An aspartate near the end of a helix sat at the centre of this site, with arginine, histidine and threonine from the binder gathered around it. It belonged to our target, the serine/threonine-protein kinase BtrW from Roseovarius, and the binder was a nanobody of 126 residues.

Here is the target: MIPDPAGQHLTLHTRASNLAVREVLARTRDWLHACAMPDEACGTVELVLAEALNNIVEHAYPPETPGDIQIALALHPARLVAILSDQGAALPGLCPPDGLLPEHDVARGALPEGGFGWFLIRDLTDRIDYRRAAGCNHLTLEFHRAPL

And here is the starting nanobody: EVQLVESGGGVVQPGGSLRLSCAASGFSFSYRRMHWVRQAPGKGPEWVSSISPSGDNTLYADSVKGRFTISRDNSKNTLYLQMNSLRPEDTALYYCARTGFYYDGGLYTGPWWDYSSQGTLVTVSS

Predicted complex (target, then binder):
Amino acid sequence: MIPDPAGQHLTLHTRASNLAVREVLARTRDWLHACAMPDEACGTVELVLAEALNNIVEHAYPPETPGDIQIALALHPARLVAILSDQGAALPGLCPPDGLLPEHDVARGALPEGGFGWFLIRDLTDRIDYRRAAGCNHLTLEFHRAPL
Amino acid sequence: EVQLVESGGGVVQPGGSLRLSCAASGFSFSYRRMHWVRQAPGKGPEWVSSISPSGDNTLYADSVKGRFTISRDNSKNTLYLQMNSLRPEDTALYYCARTGFYYDGGLYTGPWWDYSSQGTLVTVSS
Repeated sequence: MIPDPAGQHLTLHTRASNLAVREVLARTRDWLHACAMPDEACGTVELVLAEALNNIVEHAYPPETPGDIQIALALHPARLVAILSDQGAALPGLCPPDGLLPEHDVARGALPEGGFGWFLIRDLTDRIDYRRAAGCNHLTLEFHRAPL
Repeated sequence: EVQLVESGGGVVQPGGSLRLSCAASGFSFSYRRMHWVRQAPGKGPEWVSSISPSGDNTLYADSVKGRFTISRDNSKNTLYLQMNSLRPEDTALYYCARTGFYYDGGLYTGPWWDYSSQGTLVTVSS
């Protein structure tokens, strides 16, 4: 449950294409800056949303018939909540890939192997939730926000 | 400049306990997931645990579940690892770590794992 239901809010609708995703990310960045989010936090949100939206573009819809994506952002005193919704194919197993690295894949300076996008999303968010309902995918991403 | 300074290591008998600390500076600590990584003698580094930026979500390697507890205090920029029921195979140099994310206008750049060269040594021996 979100403790502050009257927080600042942005809802965007877009087509599942690479160009449309770039436009949504630019709108999101401008909105976060207008909400006085520190630059480092804005960059983190943009990177995570880019990875999550690209996953939808690449995997949710057939390439010849791209569908729609809804992006809902809610800014609260202690967190930002992003919900990405689409009507494409469900994630296999009805959950995100775990994105965890093998215990031995943590060498200094090395890039993680396998599950790179989901590892990054999980590494940079406080919480991930996925729900399939009524033919729609809903991916919820929560970002921590440091108190002022 | 990013600094991660570990402390609290030592020599302990099997079954004993230790609490490690990591003082962080030079970055926005409360916005980053933090990790513990260890490296046993003659082995490659091994991921141990992570904790979300708020501290509400934790993950553990199977080898330490139920024995180790990760925590953080964002007001002090400090990461902790409480290690209970220590075993000889827990002997290692322990590092706190973050991913090497660098923001430069919306794209990820930089090294992937970022942790100090020193760490803190834990030795579990009878």

I'll take you through a ranked series of mutants, each built on the best design so far, the current lead. Every structure and outcome was predicted by computer, with nothing measured. Numbering is sequential along each chain and follows no antibody scheme.

That aspartate was the target's Asp123. Nearby, on a strand, its Asp126 took hydrogen bonds from the binder's Ser52, Ser54 and Asn57. The target also offered nonpolar surface, including Leu47 and Phe119 on helices and Val106 in a loop.

The change Y31F was likely neutral for predicted binding, relative to the start. The binder's Tyr31 had rested against the target's Ala41, Arg145 and Ala146, hydrogen bonding to the Ala146 backbone. Phenylalanine, lacking the hydroxyl, lost that bond and lay against Ala41 and Thr44. Perhaps the new contact offset the loss. The starting design remained the current lead.

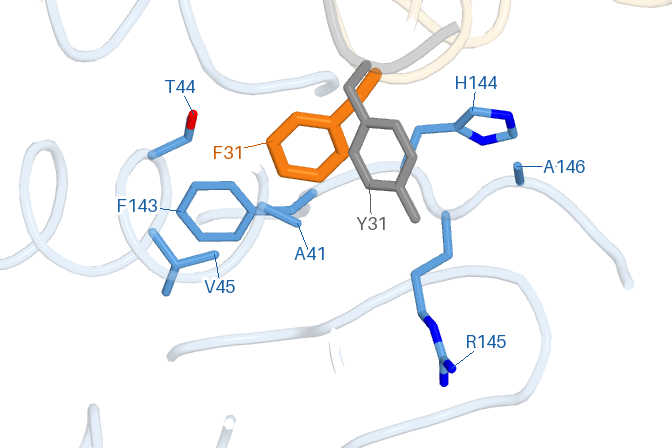
Y31F, with the old side chain gray, the new one orange, and target residues including Ala41, Thr44 and Ala146 blue. Each close-up shows one of several predicted models, with close polar atoms joined by dashes; a bond that most other predictions lack is treated as absent in the text.

For P53V, the computed binding verdict was much worse. The binder's Pro53 had nestled against the target's Asp126 and His144, and with valine there was no reliable placement of the nanobody. Proline restricts the backbone, so I suspect it held the neighbouring serines in position for Asp126.

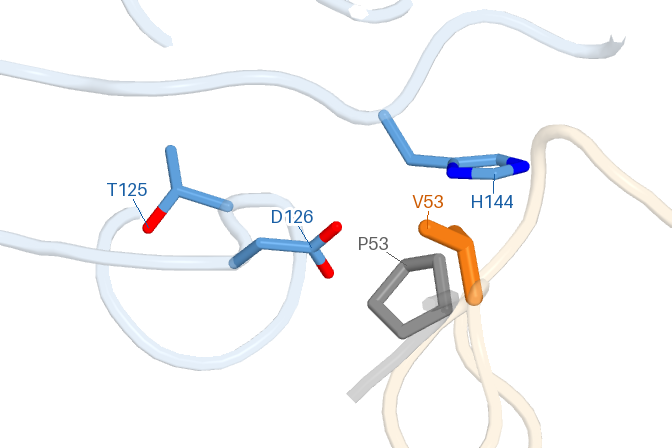
P53V beside the target's Thr125, Asp126 and His144.

It seemed that L107R left predicted affinity higher, and this mutant became the current lead. Neither leucine nor arginine at binder position 107 touched the target consistently, although the binder's Tyr103 gained a contact with the target's Glu46. A positive charge might have suited that acidic helix, but the contacts did not explain the gain.

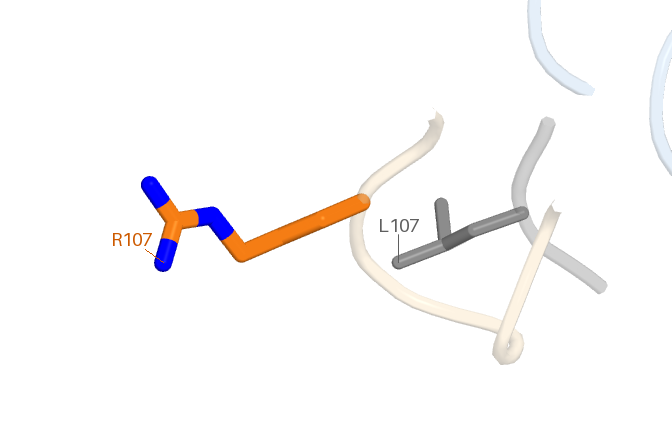
L107R, with the old binder laid onto the new pose and no target residue near enough to draw.

Grafting W112Y onto the current lead left its modelled grip about the same, so the change was not kept. By now the binder's Trp112 met only the target's Gly109, which the smaller tyrosine just grazed. Elsewhere, the binder's Arg32, Arg33 and Pro111 picked up contacts while its Tyr103 lost the target's Glu46, with no evident net effect.

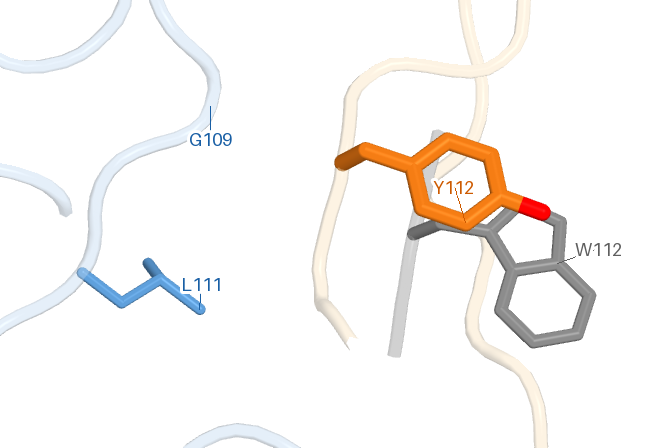
W112Y near the target's Gly109 and Leu111.

If I had to sum up the prediction for Y31H with F101L, it would be far worse. The binder's Tyr31 had touched the target's Ala41, His144 and Ala146, while its Phe101 lay against the target's Leu47 and Leu124. This mutant gave no trustworthy pose. Smaller side chains may have covered those surfaces poorly, but I can't divide the blame between the changes.

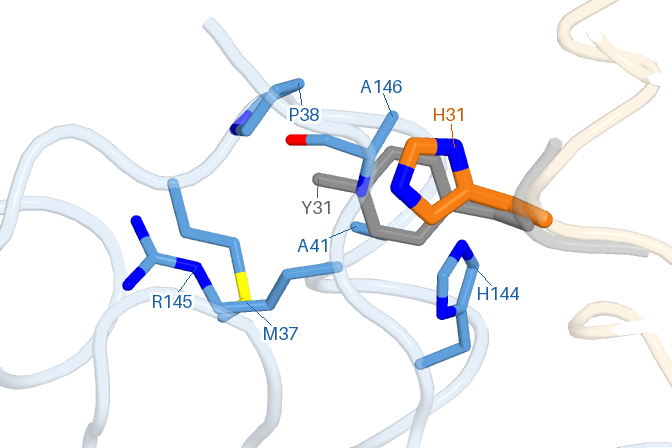
Y31H among the target's Pro38, Ala41, His144 and Ala146.

Put simply, Y31F, now on the lead carrying Arg107, was predicted to stick much as before. Again the hydrogen bond to the target's Ala146 disappeared, while the ring lay against its Ala41, Thr44 and His144. The hydroxyl therefore looked dispensable in both backgrounds, but with nothing gained, tyrosine stayed.

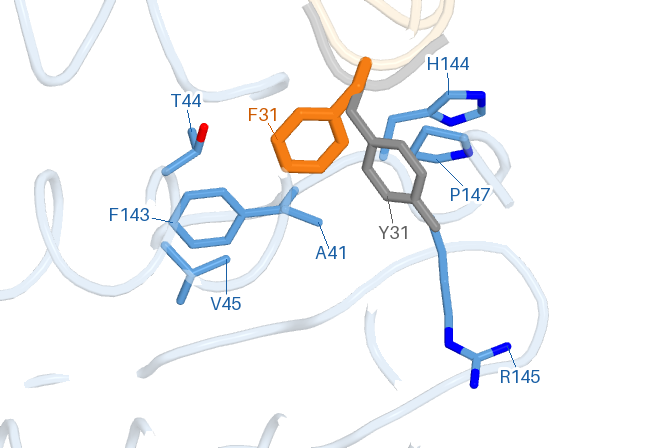
Y31F with the target's Ala41, Thr44 and His144.

Relative to the current lead, W113F was likely very detrimental to predicted binding. The binder's Trp113 had leaned on the target's Val106 and hydrogen bonded to its backbone. With phenylalanine, the complex could not be placed with confidence. That ring is smaller and has no hydrogen bond donor, and either difference could have mattered.

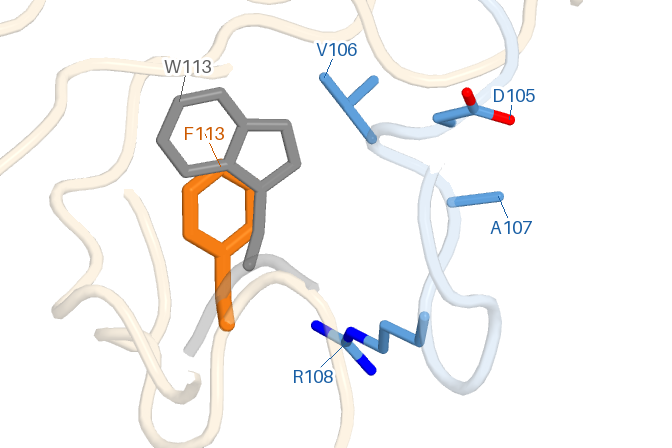
W113F beside the target loop from Asp105 to Arg108.

The computed verdict on W113A was that binding worsened. Alanine removed the whole ring system that had met the target's Val106, and again no dependable pose emerged. Notice that the penalty was milder than for phenylalanine, so size alone could not explain the order. Tryptophan stayed.

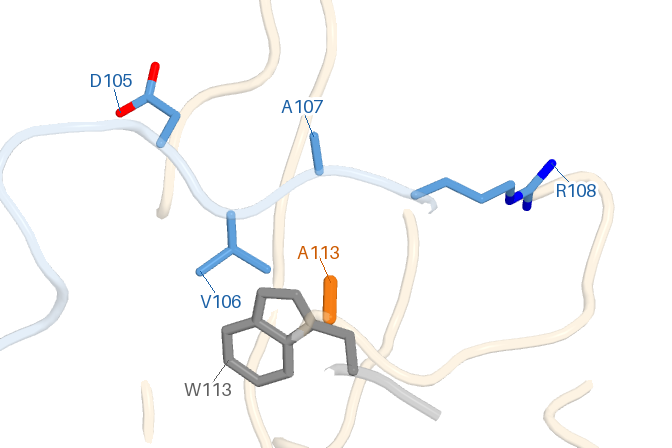
W113A with the target's Asp105, Val106, Ala107 and Arg108.

Together, Y103M and P111V appeared to leave predicted affinity higher, and both were carried forward. The binder's Met103 kept the tyrosine's contact with the target's Leu47 but gave up Glu46. Its Val111 met the target's Phe119, where proline had touched Leu111 and Leu120.

The effects also spread. The binder's Arg107 formed a salt bridge with the target's Glu58, its Arg33 bonded to the target's Thr125 backbone, and its Tyr108 left Leu47. My reading is that the long binder loop settled more favourably, though neither change can take sole credit.

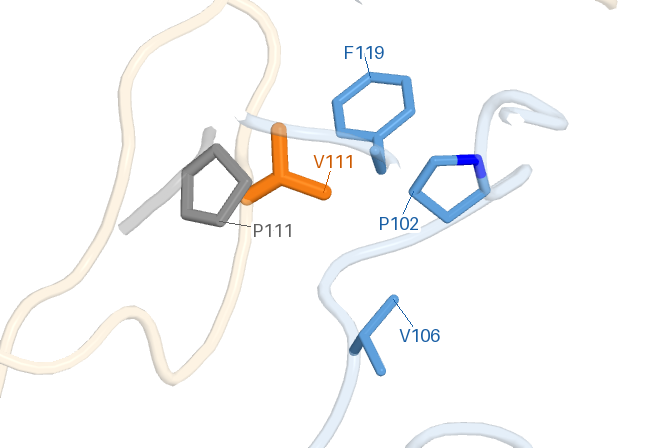
P111V, with the old binder laid onto the new pose, near the target's Pro102, Val106 and Phe119.

Grafting Y108V onto that lead improved its expected grip, making this mutant the current lead. The binder's Tyr108 had lain against the target's Gly117 and Leu120. Valine kept Leu120, added Phe116 and Glu51, and hydrogen bonded to Glu51 through its own backbone. A compact nonpolar side chain plausibly let the main chain approach these helices more closely.

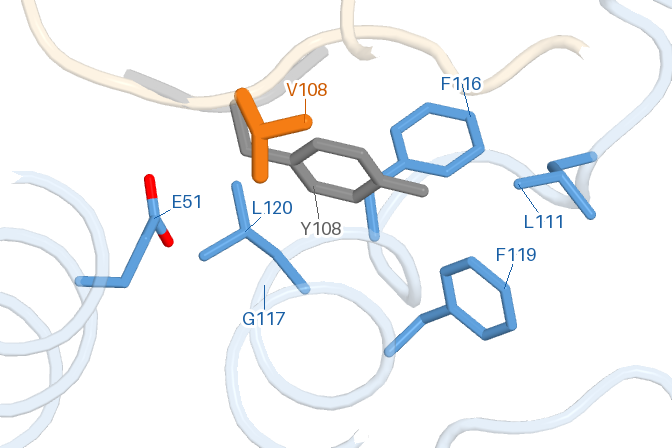
Y108V among the target's Glu51, Phe116, Gly117 and Leu120.

In a word, the prediction for W112Y with W113F was worse. The binder's Trp112 had no consistent partner by this stage, and tyrosine only brushed the target's Pro102. At 113, phenylalanine traded the target's Val106 for a glancing touch on Glu103. The pose shifted, and the binder's Arg33 lost its bond to the target's Thr125. The earlier single changes pointed to W113F as the likelier cause.

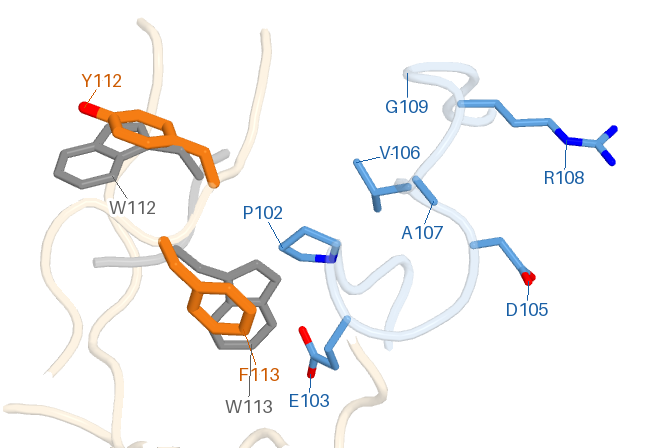
W112Y and W113F near the target's Pro102, Glu103 and Val106.

Put simply, P53W was predicted to make the binder stick far less tightly. Tryptophan kept proline's partners, the target's Asp126 and His144, added Thr125, Glu142 and Phe143, and made a backbone hydrogen bond to Asp126. But the binder's Arg33 lost its bonds to the target backbone at Asp123 and Thr125, so a broader local footprint came with losses next door. Since the much smaller valine also fared badly, proline's shape probably mattered.

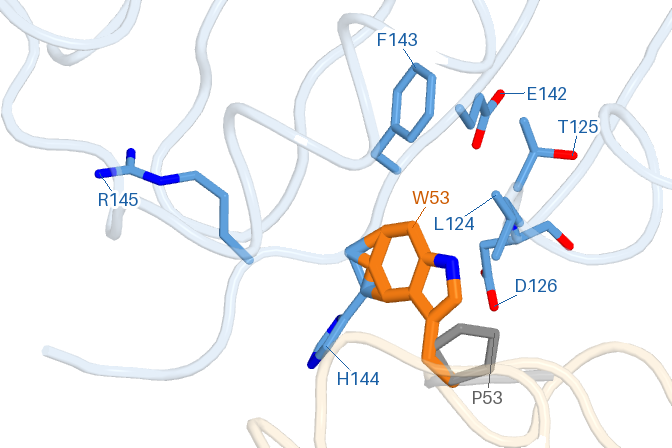
P53W against the target's Thr125, Asp126, Glu142, Phe143 and His144.

R107G with W113F was likely very detrimental to modelled binding, relative to the current lead. There, the binder's Arg107 had formed salt bridges with the target's Glu51 and Glu58, touched Asn54 and hydrogen bonded to Asn55. Glycine scarcely reached Glu51, while the binder's Phe113 met the target's Leu101 and Val106. Losing the charged network probably hurt, but W113F had been costly alone, so this mutant could not isolate the arginine's contribution.

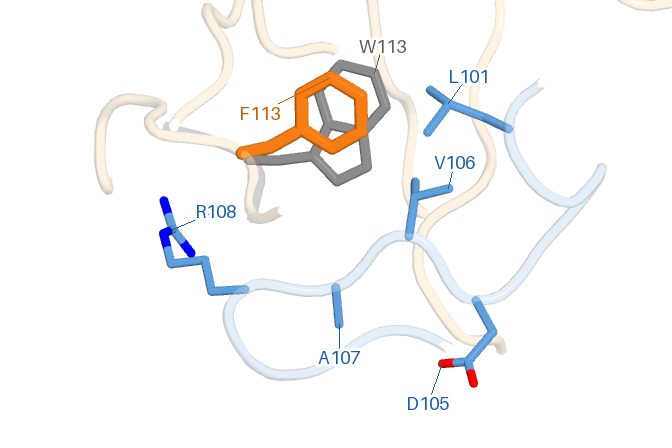
W113F beside the target's Leu101 and Asp105 through Arg108.

For R33H, the predicted binding verdict was much worse. The binder's Arg33 had hydrogen bonded to the target backbone at Arg122, Asp123 and Thr125. Histidine held on to Arg122 and Asp123 but missed Thr125, and the pose moved. Despite new contacts, including a salt bridge from the binder's Arg32 to Asp123, its Tyr31 and Ser52 lost hydrogen bonds and its Phe101 left the target's Leu124. Arginine's reach and charge probably suited the carbonyls exposed at this helix end.

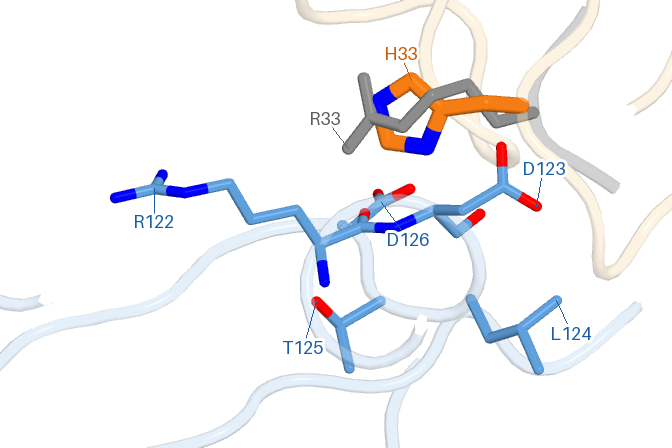
R33H beside the target segment from Arg122 to Asp126.

It seemed that W112Y, tried alone on this lead, left predicted affinity where it was. Neither ring at binder position 112 made lasting contact with the target, which fitted the earlier tolerance of this change. The current lead kept its tryptophan.

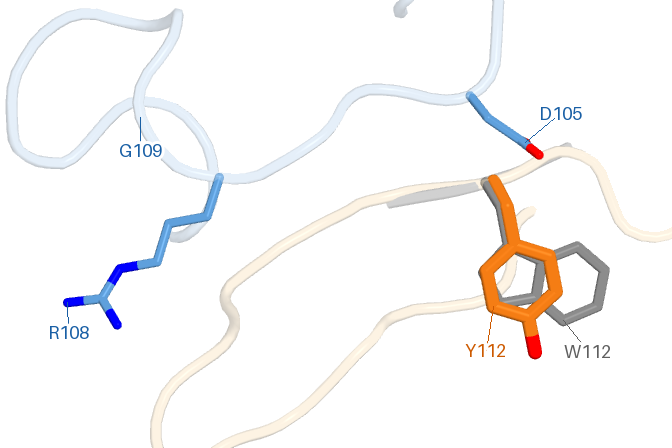
W112Y near the target's Asp105, Arg108 and Gly109.

The best design overall therefore carried L107R, Y103M, P111V and Y108V. It ranked far above the start, although its predicted interface was only moderately confident.

Here is its sequence: EVQLVESGGGVVQPGGSLRLSCAASGFSFSYRRMHWVRQAPGKGPEWVSSISPSGDNTLYADSVKGRFTISRDNSKNTLYLQMNSLRPEDTALYYCARTGFYMDGGRVTGVWWDYSSQGTLVTVSS

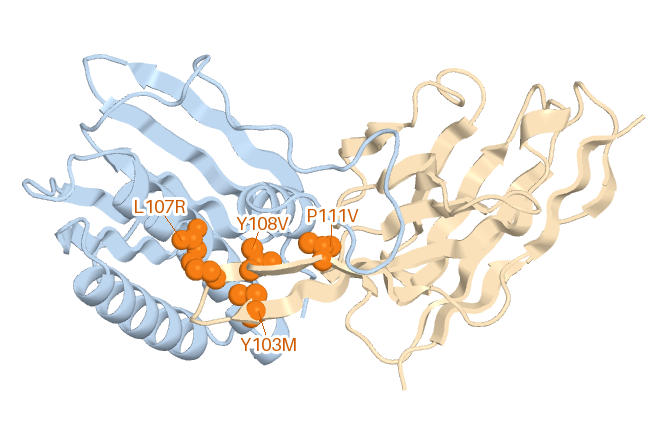
The whole final complex, with the target pale blue, the binder pale orange, and side chains that differ from the start as orange spheres.

So what did this target want from a binder? At the polar centre, the predictions favoured a long, positive hydrogen bond donor at binder position 33 and proline at 53. Around them, the binder's His35 and Thr99 bonded to the target's Asp123, and its Ser52, Ser54 and Asn57 to Asp126, though those positions were never varied.

Along the helices, the favoured design set arginine at 107 against the target's Glu51 and Glu58, and a compact valine at 108 against its Phe116 and Leu120. The binder's Phe101, Met103 and Val111 covered adjoining nonpolar surface, though none was tested alone. At the target's Val106, the predictions preferred tryptophan at binder position 113. Position 31 accepted tyrosine or phenylalanine, and 112 tryptophan or tyrosine.

What the predictions advised against was shortening the binder's Arg33, replacing its Pro53 or shrinking its Trp113, even when the replacement picked up new contacts.